Interviewer: What surface does this 91-residue minibinder cover on its target, the UPF0434 protein HKN36_05090 from Pseudomonadota?

Target sequence: MADAAQKTGDEKKPKQDIDPMMLSALVCPKTRGPLIHDTDTQELISKKAKLAYPIREGVPIMLIEEAREI

Starting binder: GRHLLPLRLPQGNPPPGFPPDKIYENEFKSNEEFLNFARKRLGDKFSLPIVKKVVELIEKKGWVIEKAVVEPDKEGPPDYYIVTILARRIQ

Designer: It covers a largely hydrophobic patch formed by the target's helical M21, M22 and A25 and its loop stretches L26 to P29 and V59 to L63, with the charged D19, R32 and E57 nearby. The binder's first strand makes backbone hydrogen bonds with target A25 and V27, while its second helix lies over M21 and M22. All structures here, and the direction of every change in binding, come from computation, with no measurement to confirm them.

Interviewer: The first candidate is K61Y+W63V. What do those binder positions touch, and how does it fare?

Designer: K61, in the second helix, rests against target E57 and V59, and W63, in the third strand, also meets V59. Predicted binding is essentially unchanged, so the starting binder remains the parent sequence. Y61 reaches target E57, G58 and V59, while V63 has no lasting contact. Either the tryptophan contributes little or the substitutions offset each other.

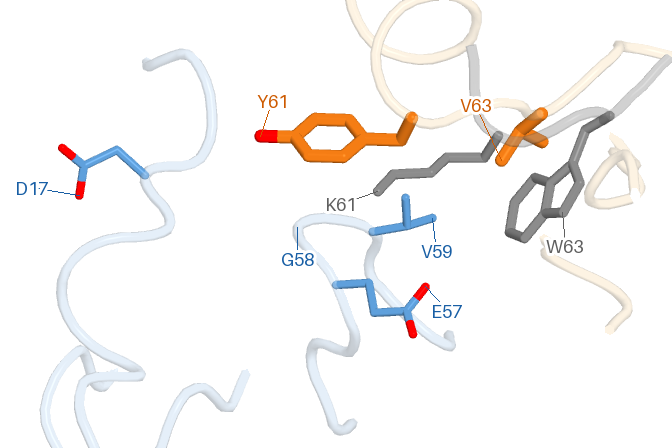
K61Y+W63V near target E57, G58 and V59, with old side chains in gray, new ones in orange and target residues in blue. The close-ups each come from a single predicted structure, whose polar contacts are dashed; the text follows the consensus of the predictions, so the two can differ.

Interviewer: What about K53Q, in the second helix?

Designer: K53 lies against target D19 and M21. Affinity is expected to stay about level, and the substitution is not kept. Glutamine touches the same residues, which suggests that the positive charge is dispensable in this parent sequence.

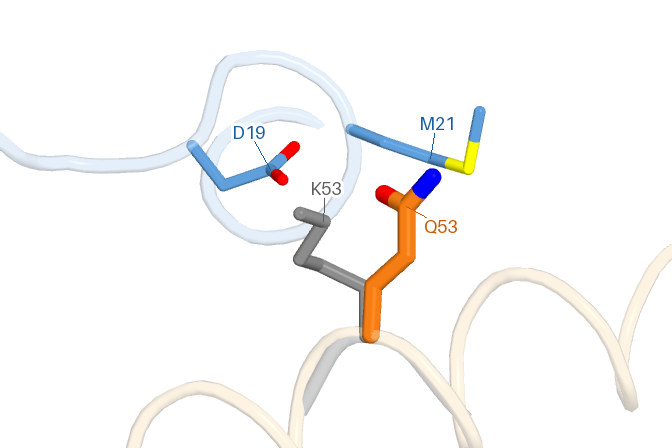
K53Q beside target D19 and M21.

Interviewer: And P49E, a turn earlier?

Designer: P49 only grazes target M21. This candidate is a better predicted binder and becomes the parent sequence. E49 settles against M21, binder K53 forms a salt bridge with target D19, and binder I50 and L57 reach target A25 and V59, respectively. Proline lacks the backbone NH used in helical hydrogen bonding, so replacing it may help the helix sit better.

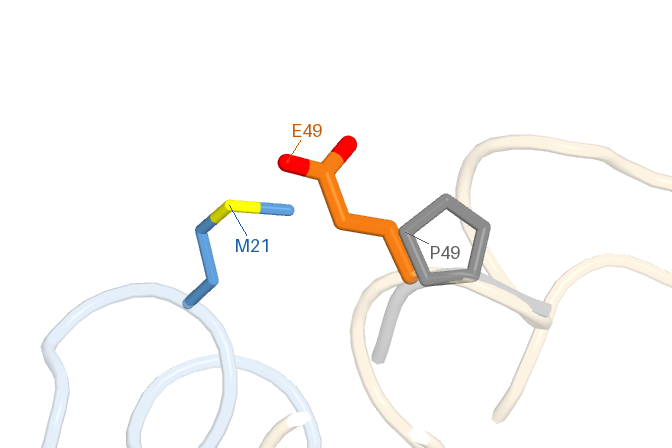
P49E next to target M21.

Interviewer: How does R8L+E71W compare?

Designer: Binder R8 pairs its backbone with target A25, touches V27 and hydrogen-bonds to the backbone of R32, while binder E71 forms a salt bridge with that same arginine. The predicted loss is large. The candidate cannot be placed reliably on the target, so its contacts are unknown. Removing the polar partners of R32 may be responsible, but neither substitution can be singled out.

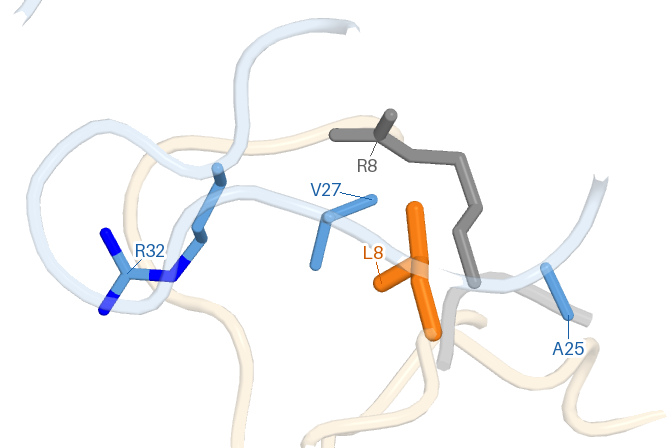
R8L with target A25, V27 and R32.

Interviewer: What happens with V54L?

Designer: V54, in the second helix, contacts target M22. The substitution is expected to reduce affinity and is dropped. Leucine still meets M22, so the contacts do not explain the loss, though the space may suit a smaller side chain.

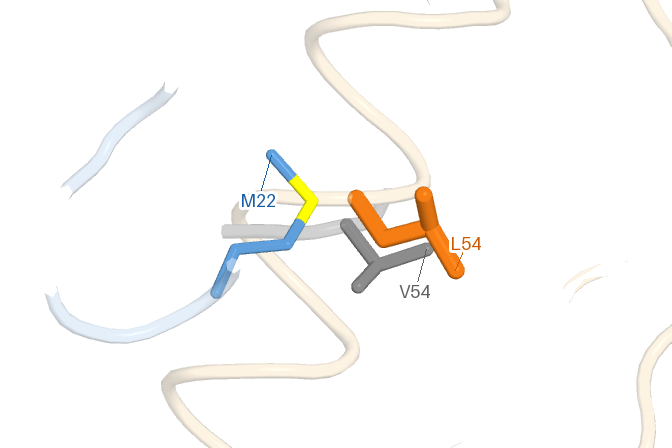
V54L alongside target M22.

Interviewer: What does K53H do?

Designer: In this parent sequence, K53 touches target M21 and has its salt bridge to D19. There is no clear predicted gain or loss, and lysine stays. Histidine hydrogen-bonds to D19 and still touches M21, so one polar interaction may stand in for another. Elsewhere, the helix gives up some packing while binder R89 gains a salt bridge to target E57.

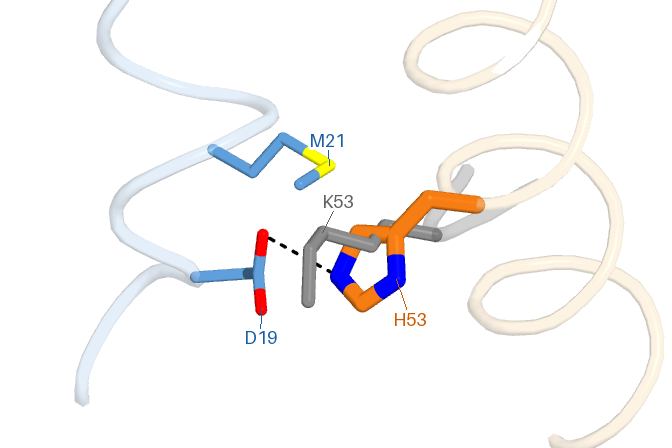
K53H with target D19 and M21.

Interviewer: And L4Y+K53N?

Designer: L4, in the first strand, only skims target P29, M62 and L63, while K53 engages D19 and M21. The pair is predicted to impair binding. Y4 rests on target L63, but N53 loses the salt bridge and hardly reaches D19 or M21. Asparagine may be too short where lysine, glutamine and histidine maintain contact, although the tyrosine could also be at fault.

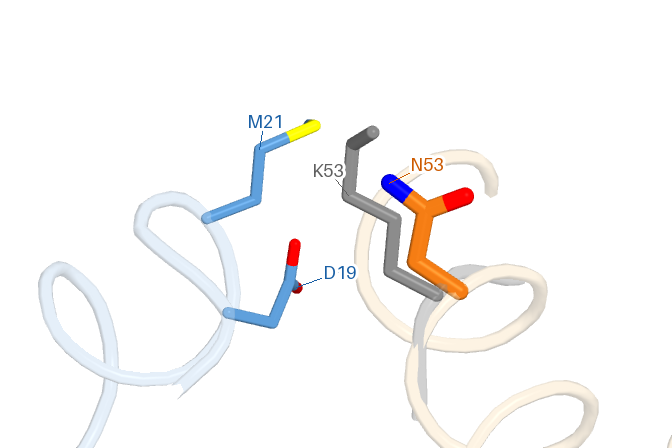
K53N near target D19 and M21.

Interviewer: How does R8Q+I50Y fare?

Designer: R8 lies along target A25, V27 and R32, and I50, in the second helix, sits against M21 and A25. This is expected to be a much weaker binder. No dependable bound arrangement emerges. A bulky ring might crowd the target helix, or the missing charge at binder position 8 might matter, and the pair cannot distinguish these possibilities.

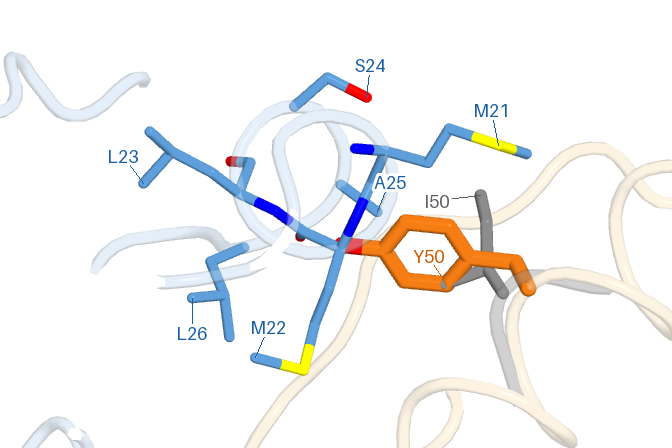
I50Y, with the candidate overlaid on the parent sequence's pose, beside target M21 through L26.

Interviewer: What about R8K+F46R?

Designer: R8 has the contacts just described, and F46, in the second helix, leans on target M21. The result is a predicted gain, and both substitutions join P49E in the parent sequence. K8 keeps the A25 backbone pairing and the V27 contact but lacks the hydrogen bond to R32, while R46 only brushes target M21 and S24. These contacts do not account for the gain, and neither substitution can take the credit alone.

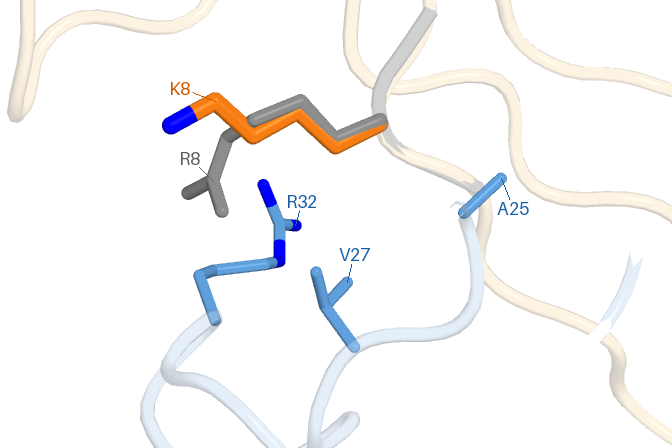
R8K with target A25, V27 and R32.

Interviewer: What comes of I50Y+K61Y?

Designer: I50 touches target M21 and A25, while K61 meets E57 and V59 and hydrogen-bonds to the E57 backbone. The candidate is a poorer predicted binder. Y50 retains only M21, and Y61 only V59. Since K61Y appears in an earlier neutral pair and I50Y in an unfavorable one, suspicion falls on I50Y, though neither is isolated.

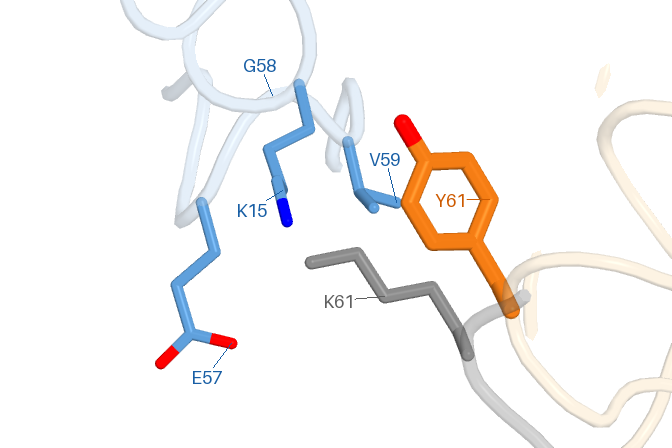
K61Y near target E57, G58 and V59.

Interviewer: And K61R by itself?

Designer: It replaces the same lysine, next to target E57 and V59, and is predicted to impair binding. Arginine keeps both neighbors but trades the hydrogen bond to the E57 backbone for a salt bridge, and binder E49 loses touch with target M21. A salt bridge must repay the cost of stripping water from its charges, so this may be a poor exchange.

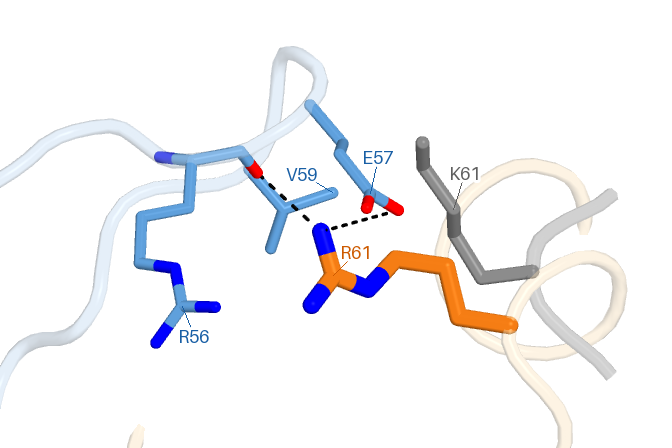
K61R with target R56, E57 and V59.

Interviewer: How does L7Y turn out?

Designer: L7, in the first strand, nestles against target A25 and L26. Tyrosine is expected to reduce affinity sharply. It keeps those contacts and adds target M22, but binder L5 loses target P60, and M22 now meets binder I50 and K53 in place of L57. The larger ring probably disturbs the packing where the binder's strand and helix meet the target.

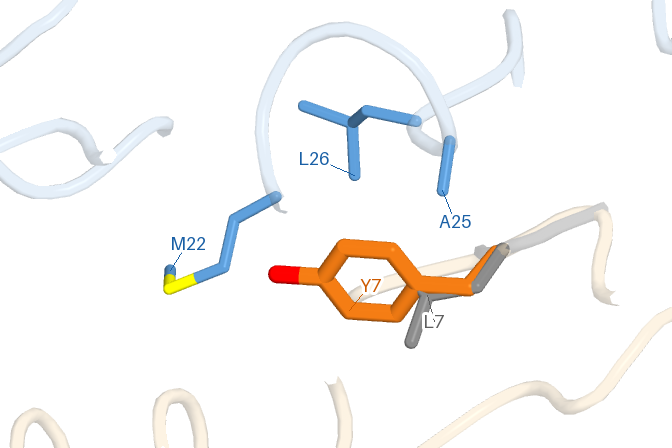
L7Y among target M22, A25 and L26.

Interviewer: What about H3N, earlier in that strand?

Designer: In the current parent sequence, H3 makes only glancing contact with target I61. This candidate is expected to be a much stronger binder, and H3N is carried forward. Asparagine lies against I61 and hydrogen-bonds to the backbone of target P60 and M62, while binder L5 gains contact with target L26. An amide can both donate and accept hydrogen bonds, which likely lets it anchor this end of the strand to the target loop.

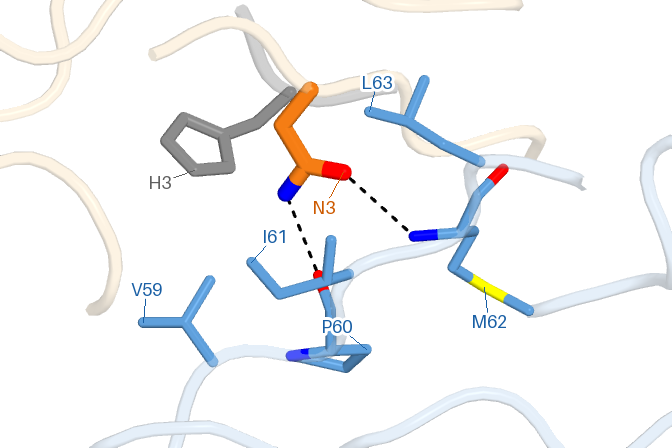
H3N along target V59 through L63.

Interviewer: What happens with N3I?

Designer: N3 has those backbone hydrogen bonds and the contact with target I61. Isoleucine brings a predicted loss. It still touches I61, but its side chain cannot form hydrogen bonds, and hydrophobic contact apparently does not compensate.

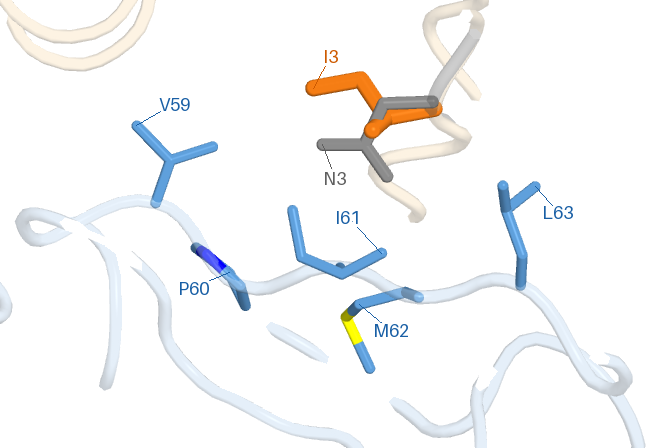
N3I beside target P60, I61 and M62.

Interviewer: And K8T?

Designer: K8 pairs its backbone with target A25 and lies across V27. The threonine candidate is a poorer predicted binder. It preserves both interactions and even adds packing against A25, so the contacts offer no explanation. A long, positive side chain may be preferred, which would also fit the pairs containing R8L and R8Q.

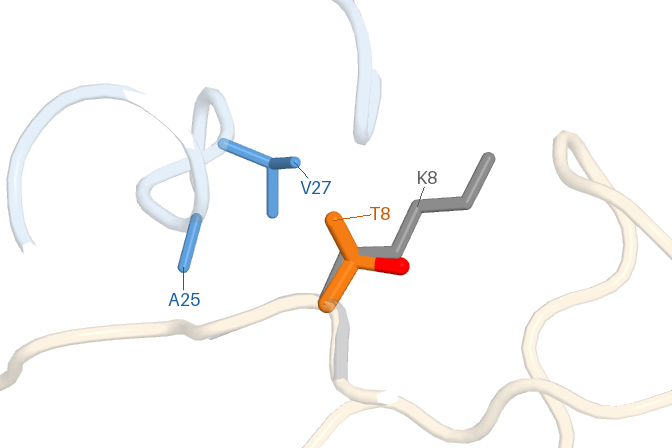
K8T next to target A25 and V27.

Interviewer: How does N3V compare with the parent sequence?

Designer: It too replaces the asparagine that links to the target backbone at P60 and M62, and it is predicted to impair binding severely. Valine keeps only the I61 contact. As with isoleucine, the missing hydrogen bonds are the likely cause, and the smaller side chain may offer even less in return.

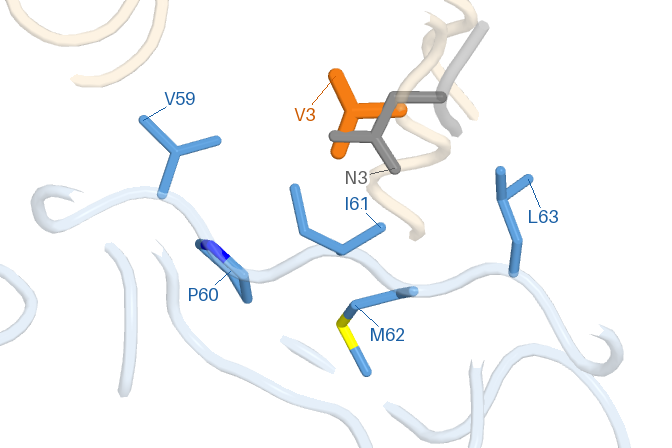
N3V with target P60, I61 and M62.

Interviewer: What does R89Q do?

Designer: R89, in the fourth strand, forms a salt bridge with target E57. The substitution is expected to reduce affinity, so arginine stays. Glutamine makes no persistent contact with the target, suggesting that the charge pair is useful from this position.

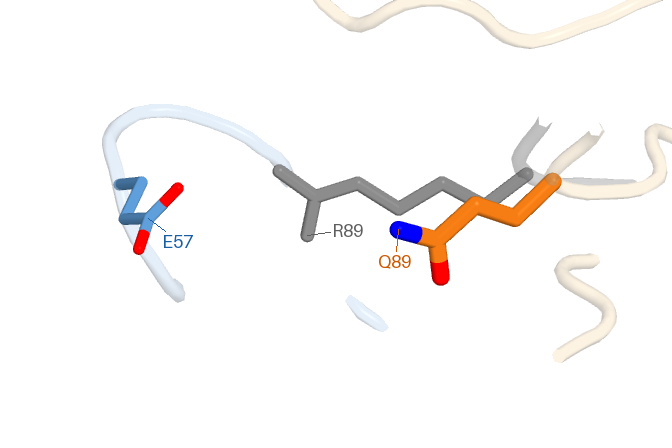
R89Q near target E57.

Interviewer: And I50W+R89N?

Designer: I50 sits against target M21 and A25, and R89 pairs with E57. This is a far poorer predicted binder. Tryptophan keeps its neighbors and adds target S24, but binder R46 and E49 lose M21, and N89 no longer holds E57. The loss is larger than with R89Q, hinting that bulk at position 50 adds harm, although the different residue at 89 prevents a clean comparison.

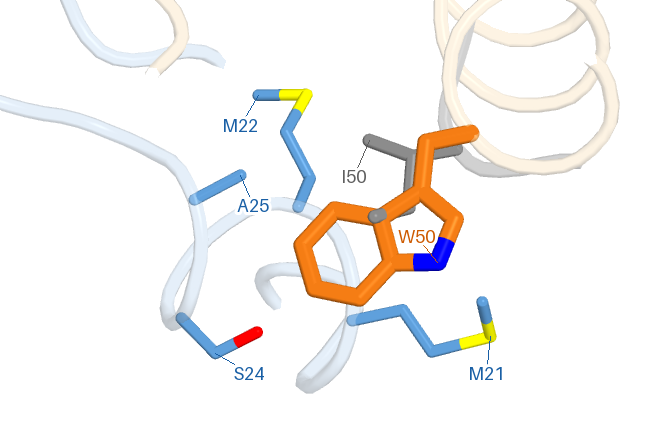
I50W among target M21, M22, S24 and A25.

Interviewer: Which sequence comes out best overall?

Designer: The one carrying H3N+R8K+F46R+P49E, which is expected to be a much stronger binder than the start and has a confidently modelled interface.

Final binder: GRNLLPLKLPQGNPPPGFPPDKIYENEFKSNEEFLNFARKRLGDKRSLEIVKKVVELIEKKGWVIEKAVVEPDKEGPPDYYIVTILARRIQ

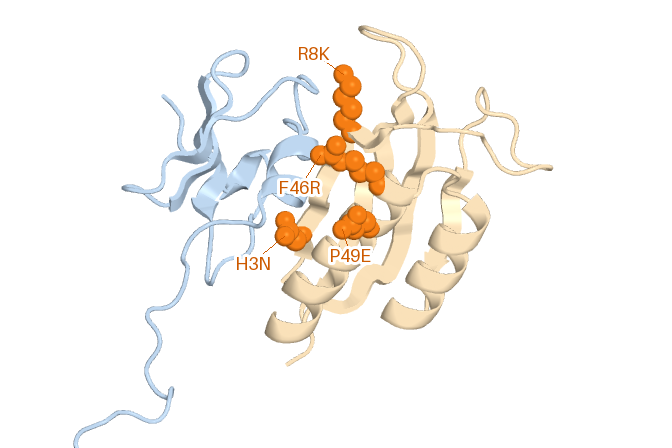
The whole final complex, with the target in pale blue, the binder in pale orange and side chains that differ from the start as orange spheres.

Interviewer: What does this target want from a binder?

Designer: The predictions favor a strand that engages the target's backbone, with binder P6 and K8 pairing with target V27 and A25, and an asparagine at position 3 hydrogen-bonding to P60 and M62. Binder L5, L7, I50, V54 and L57 cover the hydrophobic patch with aliphatic side chains of moderate size. In the helix, glutamate is favored over proline at 49, and position 53 accepts polar residues long enough to reach target D19. Arginine at 89 is favored opposite target E57. Lysine is favored over threonine at 8, but over arginine only in combination with F46R. Binder E71 pairs with target R32, though its separate value is unknown.

The predictions argue against isoleucine or valine at 3, tyrosine at 7, leucine at 54 and arginine at 61. Aromatic rings at 50 also look unfavorable, although they appear only alongside other substitutions. On this surface, a larger side chain or an added contact appears to count for less than a close fit and well-placed hydrogen bonds.